The target is an ArnR1-like winged helix-turn-helix domain-containing protein from the archaeon *Ignisphaera aggregans*, and the sequence used may be one domain of it. Winged helix-turn-helix folds are best known for binding DNA.

Target sequence: MALELSKKSIPPQITVLVVIARHDNITLKQLFEIVKHQERSSILSYSAMDELSKDLNVLLLLGLVRENDGKYSLTEKGRMIVEKVLKNYNNSIR

The binder is a nanobody of 114 residues, numbered sequentially along the chain rather than by an antibody scheme.

Starting design: QVQLVESGGGLVQAGGSLRLSCAASGSTYRFFVMGWYRQAPGKQRELVAAISSDGITKYADSVKGRFTLSRDNAKNTVYLQMNSLKPEDTAVYYCNVNYNREYWGQGTQVTVSS

Backbone model:
């Protein structure tokens, strides 16, 4: 069962990190198809690929994501953030 | 929707200091990355500094050692302490946050005279 992040007030950039953790070496297009915005019931809030690309660039700048030949994966720092988020999420599920 | 309130800009002599602040509000959202960009006349907007909610930072090479970015997560506020200011630091400084799209402040002018 996939993790349902929309049940928490999780920042969209964190959700991007979680998706990359689960779909290693993912392209921008593949990532966008997972995270794109659906207004009424969306887990994720990206309505345009340009919005996602800008957030990815910020995550790259912070050293949380790396890019190789158009594919994205987490750095060690990025993985640590995802592990912390998933630990906190699991602790709040009863 | 997010509202950004910037303050702290102004005119200062070279070698002086300024402290910028930006308070971000929008319901009860917690923002992962907050930061500052700047744009000098005739130049592209560039990153100055960014900080994650976990305290991971990135500085532009031109400001490392002189600028310090910090944040107060409880207040959704980010602070840029700018020391040893140079005329090259003259620009409009923009606060930036991302949640489901980019949000930008109106900009605050920093002018460093020689």
């Amino acid at each position: 069962m996939a993790l349902e992040l929309s049940k928490k007030s999780i920042p969209p950039q964190i959700t991007v990190l979680v998706v990359i953790a689960r779909h290693d070496n993912i392209t921008l297009k593949q990532l966008f198809e997972i995270v794109k915005h659906q207004e009424r019931s969306s887990i994720l809030s990206y309505s345009a690929m340009d919005e996602l690309s800008k957030d990815l660039n910020v995550l790259l700048l912070l050293g949380l994501v790396r890019e190789n030949d158009g594919k994205y994966s987490l750095t060690e720092k990025g993985r640590m953030i995802v592990e912390k988020v998933l630990k906190n999420y699991n602790n709040s599920i009863r | 929707q997010v509202q950004l309130v910037e303050s702290g800009g102004g005119l200062v002599q070279a070698g002086g200091s300024l402290r910028l602040s930006c308070a971000a509000s929008g319901s009860t959202y917690r923002f992962f990355v907050m930061g500052w960009y700047r744009q000098a006349p005739g130049k592209q907007r560039e990153l100055v500094a960014a900080i994650s909610s976990d305290g991971i930072t990135k500085y532009a090479d031109s400001v490392k050692g002189r600028f310090t970015l910090s944040r107060d997560n409880a207040k959704n506020t980010v602070y840029l302490q700018m020391n040893s200011l140079k005329p090259e630091d003259t620009a409009v400084y923009y606060c930036n946050v991302n949640y489901n799209r980019e949000y930008w402040g109106q900009g605050t002018q920093v002018t460093v005279s020689s």

The site on the target combined helices with nearby loops. Its middle was greasy, with Ile14, Leu17, Leu59, Leu62, Leu64 and Ile81, and charged residues such as Glu51, Lys54, Asp55, Lys77 and Lys84 lay around it. In the starting design, the binder's Phe32 (CDR1) sat against seven target residues in that greasy area. Val33 touched Val58 and Leu62, Leu47 and Lys58 touched Leu61, and Ile56 (CDR2) touched Ile81. In CDR3, Tyr99 lay on Pro11 and Pro12, Asn100 on Ser45, and Glu102 formed a salt bridge with Lys54.

Structures and binding changes alike were computed by a model; nothing was tested in the lab. Each design was compared with the best design so far.

## Design 1: Phe32 and Ile56

The replacements were F32M and I56E. Phe32 had been in contact with the target's Pro11, Gln13, Ile14, Leu17, Leu59, Leu64 and Ile81, and Ile56 with Ile81.

With F32M and I56E, the predicted association of this binder with the target seemed to deteriorate sharply, and the starting design was kept. The model could not place this variant reliably, so there were no new contacts to read. A likely reason is that methionine lacks the flat aromatic ring of phenylalanine, while glutamate brought a charge to a greasy neighborhood.

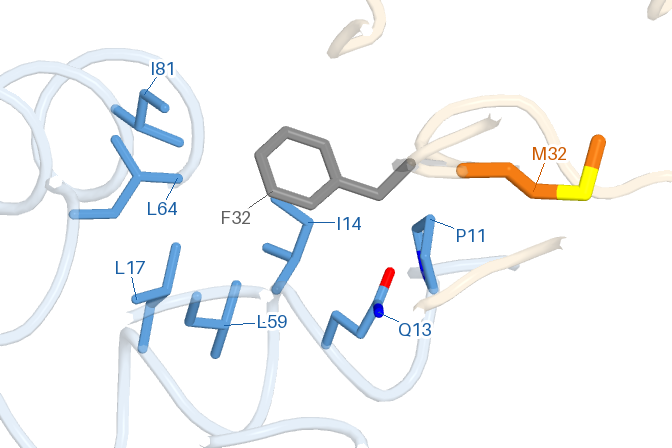
F32M laid onto the earlier design's pose, with the old side chain gray, the new one orange and target residues including Ile14, Leu17 and Leu59 blue. Dashes in these pictures mark polar contacts in a single prediction; only those that persist from model to model count as bonds in the text.

## Design 2: Phe32 and Ile56 again

The same two positions received F32N and I56L, so the old contacts were those just described.

Note: F32N and I56L together were expected to weaken the complex with the target. The starting design stayed in place. Again no pose was trustworthy enough to show new contacts. Asparagine is polar and has no ring, which probably suited the greasy residues around position 32 poorly.

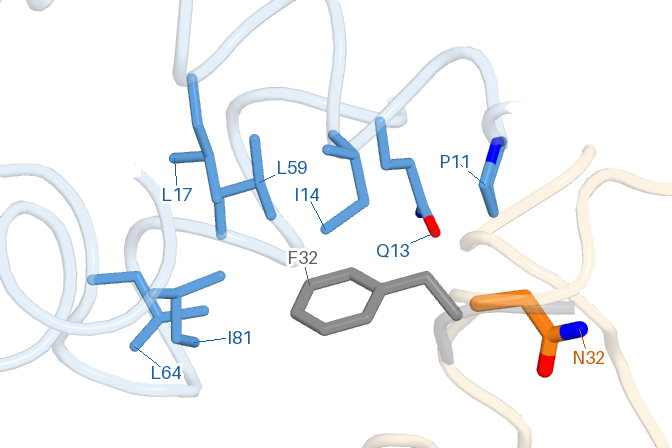
F32N laid onto the earlier design's pose, near target residues including Ile14, Leu17 and Leu64.

## Design 3: Asp54 and Glu102

The replacements were D54F in CDR2 and E102W in CDR3. Asp54 had only grazed the target's Ile81 and Lys84, whereas Glu102 had held Lys54 through a salt bridge.

In the event of D54F and E102W, affinity for the target would probably increase, and this became the best design so far. Phe54 now rested on Ile81, Lys84 and Val85. Trp102 gave up the salt bridge but covered Lys54 and Val58 and hydrogen-bonded to Asp55. The likely gain was broad aromatic surface, although the pair was tried together and neither can take the credit alone.

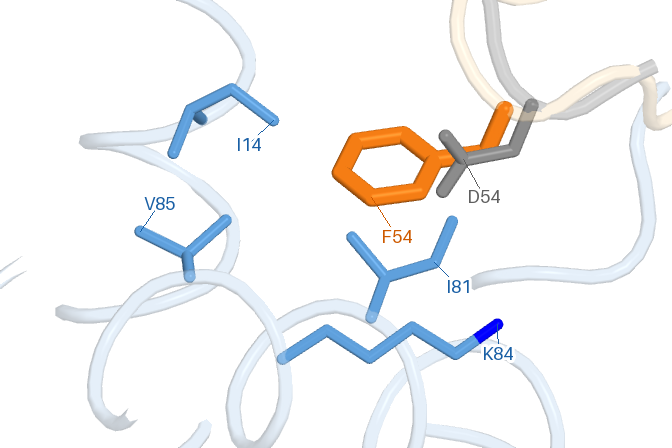
D54F beside the target's Ile14, Ile81, Lys84 and Val85.

## Design 4: Ala50 and Tyr99

The replacements were A50V in CDR2 and Y99L in CDR3. Ala50 had made only slight contact with the target's Leu62. Tyr99 had lain against Pro12, and its backbone had hydrogen-bonded to Gln13.

Annotation for the binder: A50V with Y99L was predicted to make it bind the target much better. This design was carried forward. Val50 now met Leu62 properly, and Leu99 kept the backbone hydrogen bond while exchanging Pro12 for Ile43. Elsewhere, Tyr29 and Asn100 also reached Ile43, Asn98 hydrogen-bonded to Asp55, and Val33 lost Leu62. The added greasy contact probably helped, but the shares of the two replacements remain unknown.

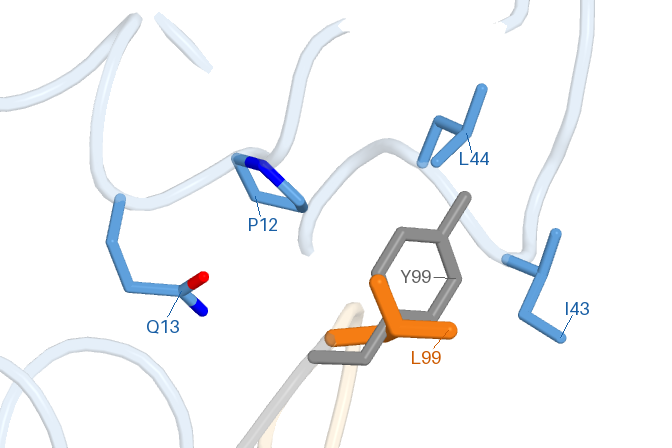
Y99L beside the target's Pro12, Gln13, Ile43 and Leu44.

## Design 5: Arg30 and Ser53

The replacements were R30G in CDR1 and S53I in CDR2. Arg30 had made only faint contact with the target's Ser9 and Pro11, and Ser53 had no lasting contact.

With R30G and S53I, the modelled association of this binder with the target seemed to deteriorate, so the previous best remained. Gly30 touched the same two residues just as faintly, and Ile53 still found no stable partner. Tyr29 gained Ser9 and Ile10, while Phe32 lost Pro11 and Asn100 lost Ile43. Those two losses may have contributed, but the contacts at the replaced positions do not explain the result.

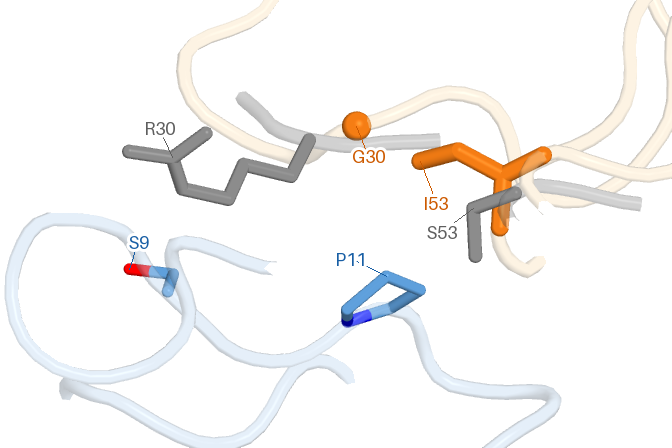
R30G and S53I, with the target's Ser9 and Pro11.

## Design 6: Lys58 and Arg101

The replacements were K58M in CDR2 and R101L in CDR3. Lys58 had covered the target's Leu61, and Arg101 had lain against Glu51.

Note: K58M and R101L together were expected to weaken the complex with the target considerably. Neither was carried forward. The model offered no reliable pose, so new contacts are unknown. Leucine cannot supply the positive charge that arginine held near the negative Glu51, which is a plausible part of the cause.

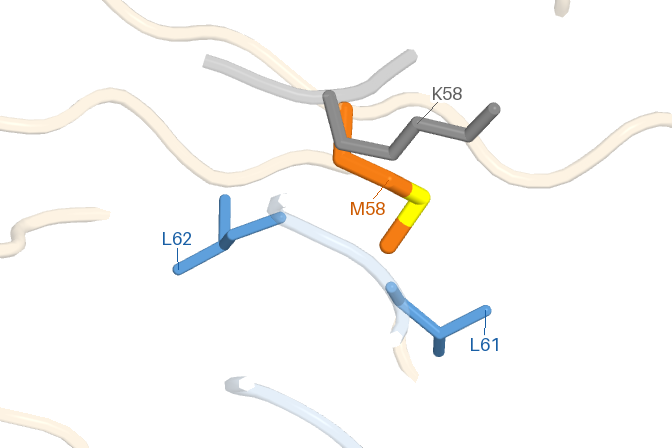
K58M beside the target's Leu61 and Leu62.

## Design 7: Phe54 and Trp102

The replacements were F54Y and W102E. Phe54 had rested on the target's Ile81, Lys84 and Val85. Trp102 had covered Lys54 and Val58 and hydrogen-bonded to Asp55.

In the event of F54Y and W102E, affinity for the target would probably decrease by a large margin, and the best design so far was unchanged. Tyr54 kept Ile81 and Lys84 but lost Val85. Glu102 had no lasting contact, not even its former salt bridge with Lys54. Ile56 gained Leu64, and the backbone hydrogen bond to Gln13 passed from Leu99 to Asn98. Losing tryptophan's large aromatic surface was probably costly.

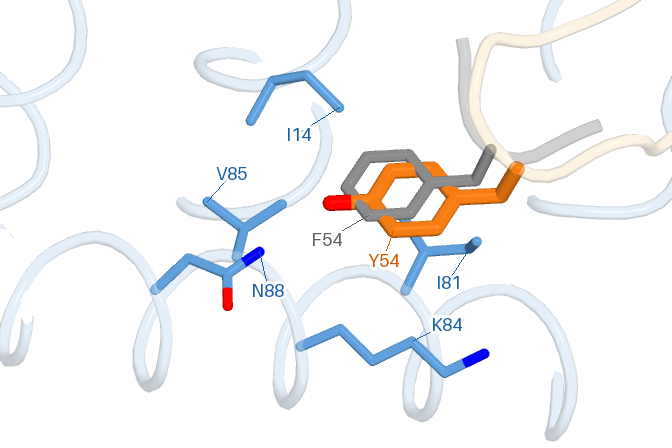
F54Y beside the target's Ile14, Ile81, Lys84, Val85 and Asn88.

## Design 8: Ser53 and Arg101

The replacements were S53I and R101L. Ser53 had no stable partner on the target, and Arg101 had lain against Glu51.

Annotation for the binder: S53I with R101L was predicted to make it bind the target much worse. The earlier best stood. Ile53 now touched Leu3, but Leu101 touched nothing consistently, and the whole pose shifted. Phe32 swapped Leu17 and Leu64 for Val58 and Leu62, Ser52 met Leu62, and Tyr29 lost Leu44. As before, the missing positive charge near Glu51 is a reasonable suspect, though not an isolated one.

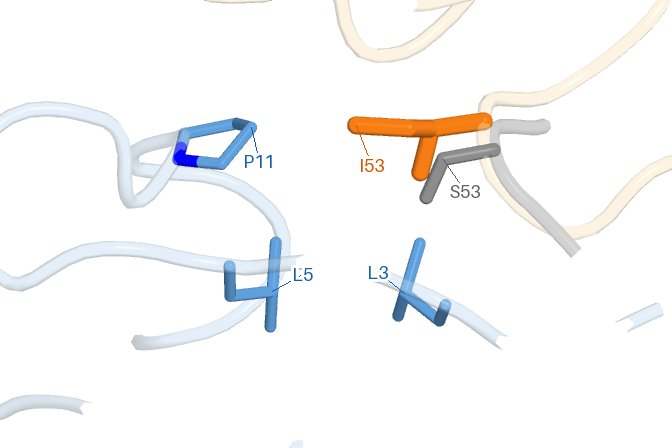
S53I beside the target's Leu3, Leu5 and Pro11.

## Design 9: Leu99 and Trp102

The replacements were L99I and W102Y. Leu99 had touched the target's Ile43 and hydrogen-bonded to Gln13 through its backbone. Trp102 had its contacts with Lys54, Val58 and Asp55.

With L99I and W102Y, the computed association of this binder with the target seemed to deteriorate badly, and neither replacement was kept. Ile99 retained the backbone hydrogen bond but lost Ile43, and Tyr102 made only slight contact with Lys54. Leu47 gained Leu61, while Phe32 lost Leu17, Phe54 lost Val85 and Asn100 lost Ile43. Tyrosine is aromatic but smaller than tryptophan, which may be why it covered less.

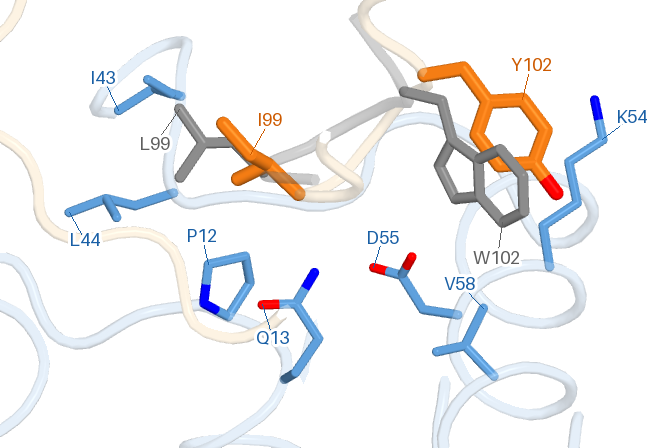
L99I and W102Y, with target residues including Gln13, Ile43, Lys54 and Asp55.

## Design 10: Thr57 and Trp102

The replacements were T57V and W102N. Thr57 had just brushed the target's Leu62, and Trp102 had held Lys54, Val58 and Asp55.

Note: T57V and W102N together were expected to weaken the complex with the target strongly. The best design so far was retained. Neither new side chain made a lasting contact. Phe32 traded Leu17 for Leu62, Val50 lost Leu62 and Asn100 lost Ile43. Asparagine is small and has no aromatic surface, so it probably could not replace tryptophan's coverage.

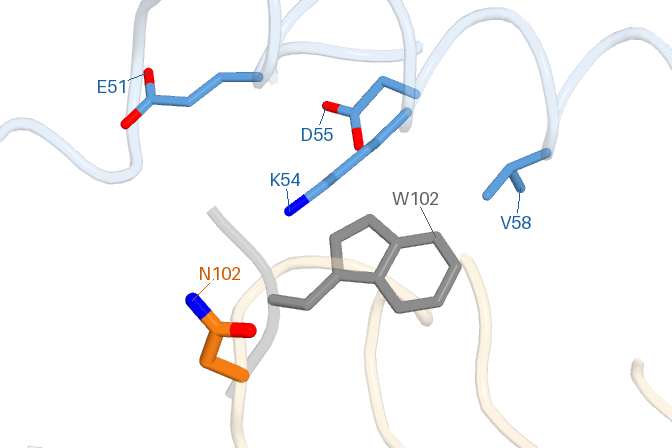
W102N beside the target's Glu51, Lys54, Asp55 and Val58.

## Design 11: Lys58 and Tyr103

The replacements were K58V and Y103F. Lys58 had covered the target's Leu61, and Tyr103 had made slight contact with Ile43.

In the event of K58V and Y103F, affinity for the target would probably decrease greatly, so the design was set aside. Val58 actually touched both Leu61 and Leu62, while Phe103 had no stable contact. Phe32 lost Leu17, Val50 lost Leu62 and Asn100 lost Ile43. These distant losses fit the outcome, but the contacts at position 58 do not explain it.

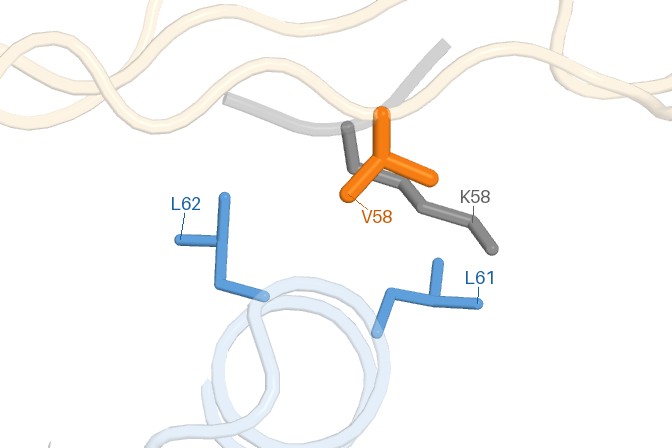
K58V beside the target's Leu61 and Leu62.

## Design 12: Tyr29 and Phe32

The replacements, both in CDR1, were Y29A and F32P. Tyr29 had touched the target's Ile43 and Leu44, and Phe32 still had its seven greasy-site partners.

Annotation for the binder: Y29A with F32P was predicted to make it bind the target much worse. The previous best was kept. The binder took a different pose, in which Ala29 had no lasting contact and Pro32 only grazed Val58. Proline has no aromatic ring, so it probably could not fill phenylalanine's role.

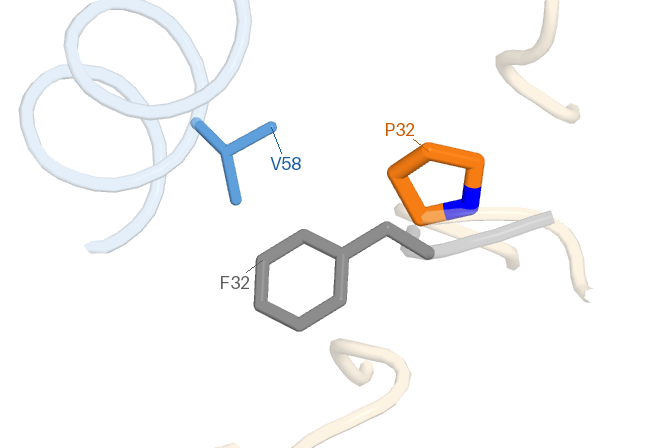
F32P beside the target's Val58, with the old binder laid onto the new pose.

## Design 13: Ile56 and Lys58

The replacements were I56L and K58G, both in CDR2. Ile56 now touched the target's Leu62, Lys77 and Ile81, and Lys58 covered Leu61.

With I56L and K58G, the predicted association of this binder with the target seemed to deteriorate, and the pair was not adopted. Leu56 touched Leu64 and Lys77, while Gly58 barely met Leu61 and Leu62. Leu47 gained Val58 and Leu61, and Val50 gained Val58. Against that, Tyr29 lost Leu44, Phe32 lost Leu59 and Leu99 lost its backbone bond to Gln13. Glycine, with no side chain to speak of, probably left Leu61 poorly covered.

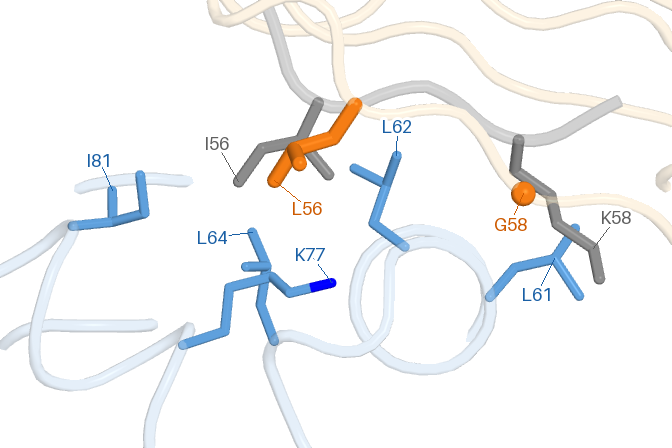
I56L and K58G, with the target's Leu61, Leu62, Leu64, Lys77 and Ile81.

## Design 14: Phe54 and Trp102 again

The replacements were F54S and W102E. Phe54 had rested on the target's Ile81, Lys84 and Val85, and Trp102 on Lys54 and Val58, with its hydrogen bond to Asp55.

Note: F54S and W102E together were expected to weaken the complex with the target severely. The best design so far did not change. No dependable pose emerged. Two aromatic side chains were lost at once, which probably removed much of the surface covering this side of the site.

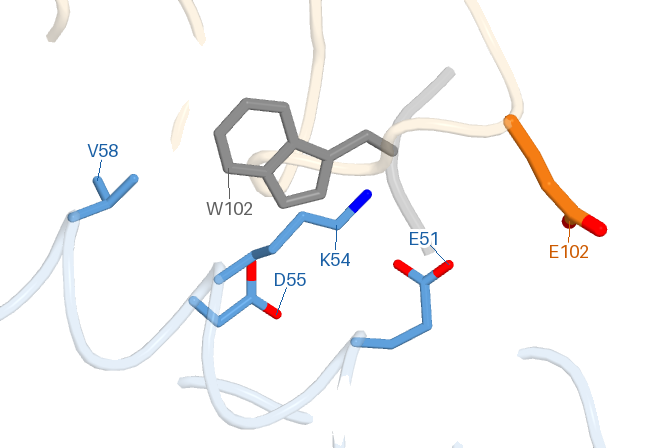
W102E laid onto the earlier design's pose, near the target's Glu51, Lys54, Asp55 and Val58.

## Design 15: Tyr29 and Phe32 again

The replacements were Y29L and F32V. The old residues had the contacts given earlier: Tyr29 with the target's Ile43 and Leu44, Phe32 with its seven partners.

In the event of Y29L and F32V, affinity for the target would probably decrease substantially, and the earlier best was retained. The new contacts could not be read, for want of a reliable pose. Valine is greasy, but it is smaller than phenylalanine and has no ring, so greasiness alone was probably not enough.

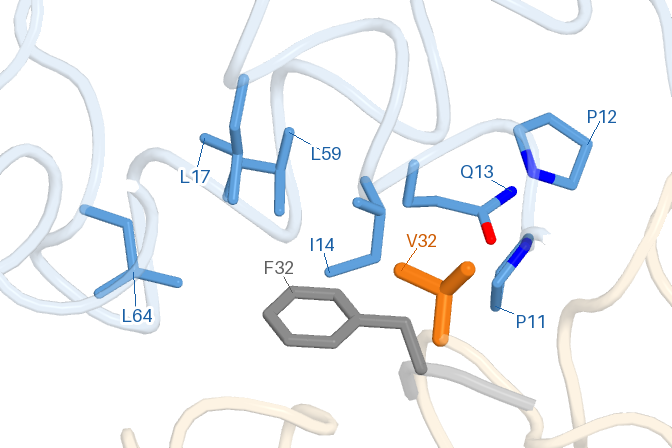
F32V laid onto the earlier design's pose, near target residues including Pro11, Ile14, Leu17 and Leu59.

## Design 16: Ile56 and Asn98

The replacements were I56L and N98S. Ile56 had touched the target's Leu62, Lys77 and Ile81, and Asn98 had hydrogen-bonded to Asp55.

Annotation for the binder: I56L with N98S was predicted to make it bind the target no differently. With no gain, it was not carried forward. Leu56 touched Leu64 and Lys77, and Ser98 hydrogen-bonded to Gln13 instead of Asp55. Each replacement kept the general character of the old side chain, greasy at 56 and polar at 98, which may be why little changed.

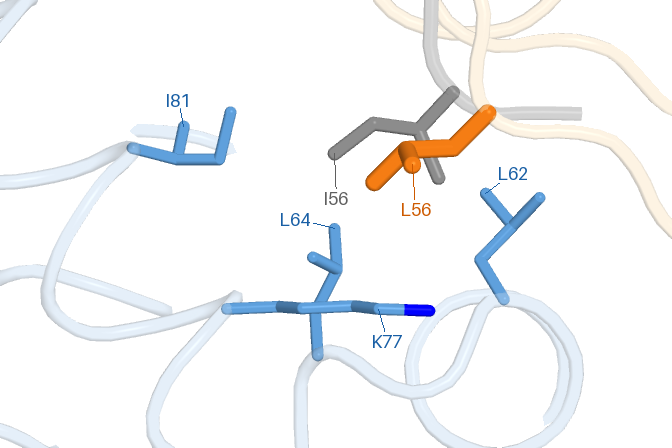
I56L beside the target's Leu62, Leu64, Lys77 and Ile81.

## Design 17: Ser52 and Tyr103

The replacements were S52R in CDR2 and Y103E in CDR3. Ser52 had slight contact with the target's Leu62, and Tyr103 with Ile43.

With S52R and Y103E, the modelled association of this binder with the target seemed to deteriorate markedly, and the best design so far stood. Arg52 reached Pro12 and formed a salt bridge with Asp55, but Glu103 had no lasting contact and the binder's pose was different. A large charged side chain at 52 may not have fitted the old arrangement; the new contacts alone do not explain the loss.

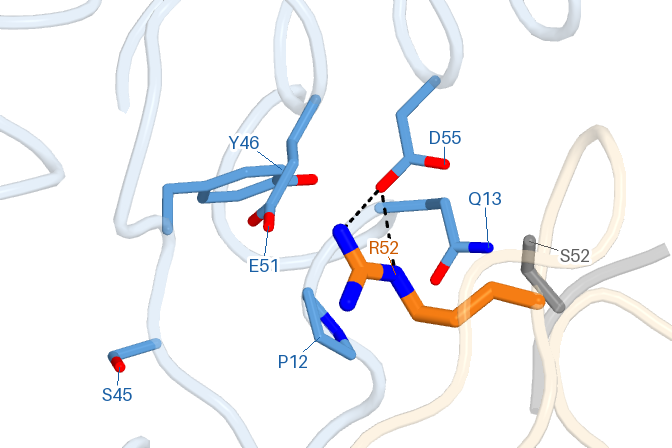
S52R beside target residues including Pro12, Glu51 and Asp55, with the old binder laid onto the new pose.

## The best design overall

The best design overall was Design 4, which carried D54F, E102W, A50V and Y99L. It was predicted to bind far better than the starting design.

Final design: QVQLVESGGGLVQAGGSLRLSCAASGSTYRFFVMGWYRQAPGKQRELVAVISSFGITKYADSVKGRFTLSRDNAKNTVYLQMNSLKPEDTAVYYCNVNLNRWYWGQGTQVTVSS

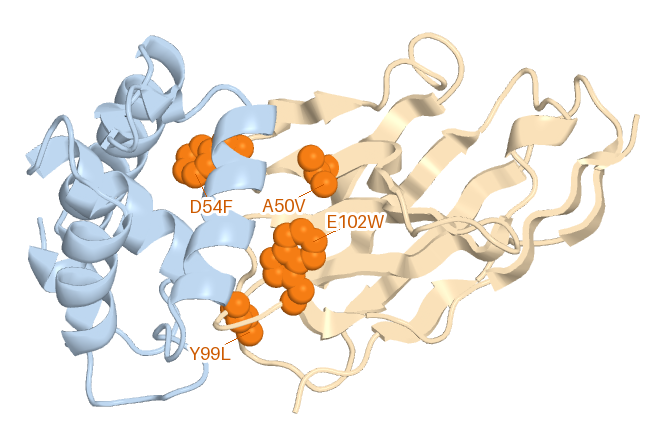
The whole final complex, with the target pale blue, the binder pale orange and the side chains that differ from the start shown as orange spheres.

## What this target wants from a binder

The predictions favored a large aromatic side chain at position 32, set among the target's Pro11, Ile14, Leu17, Leu59, Leu64 and Ile81. Methionine, asparagine, proline and valine all accompanied losses there, though always with a second replacement.

They also favored tryptophan at 102, over Lys54 and Val58 and bonded to Asp55. Glutamate, tyrosine and asparagine each accompanied large losses. Phenylalanine at 54 suited Ile81, Lys84 and Val85, but tyrosine and serine were tried there only alongside W102E, so their own effects are unclear.

Greasy side chains looked right at 50, for Leu62, and at 99, for Ile43. At 56, leucine seemed tolerable in place of isoleucine, while glutamate appeared only in a losing pair.

Arginine at 101, near Glu51, and lysine at 58, over Leu61, were best left alone on this evidence, although no variant isolated either one. Asn100 was never replaced; it packed on Ser42 and Ile43 and hydrogen-bonded to both, so keeping it is the cautious choice.

The main things to avoid were shrinking the aromatic residues at 32 and 102, removing the positive charge at 101, and judging a replacement by its new local contacts alone. K58V and S52R both gained contacts in designs that were predicted to bind much worse.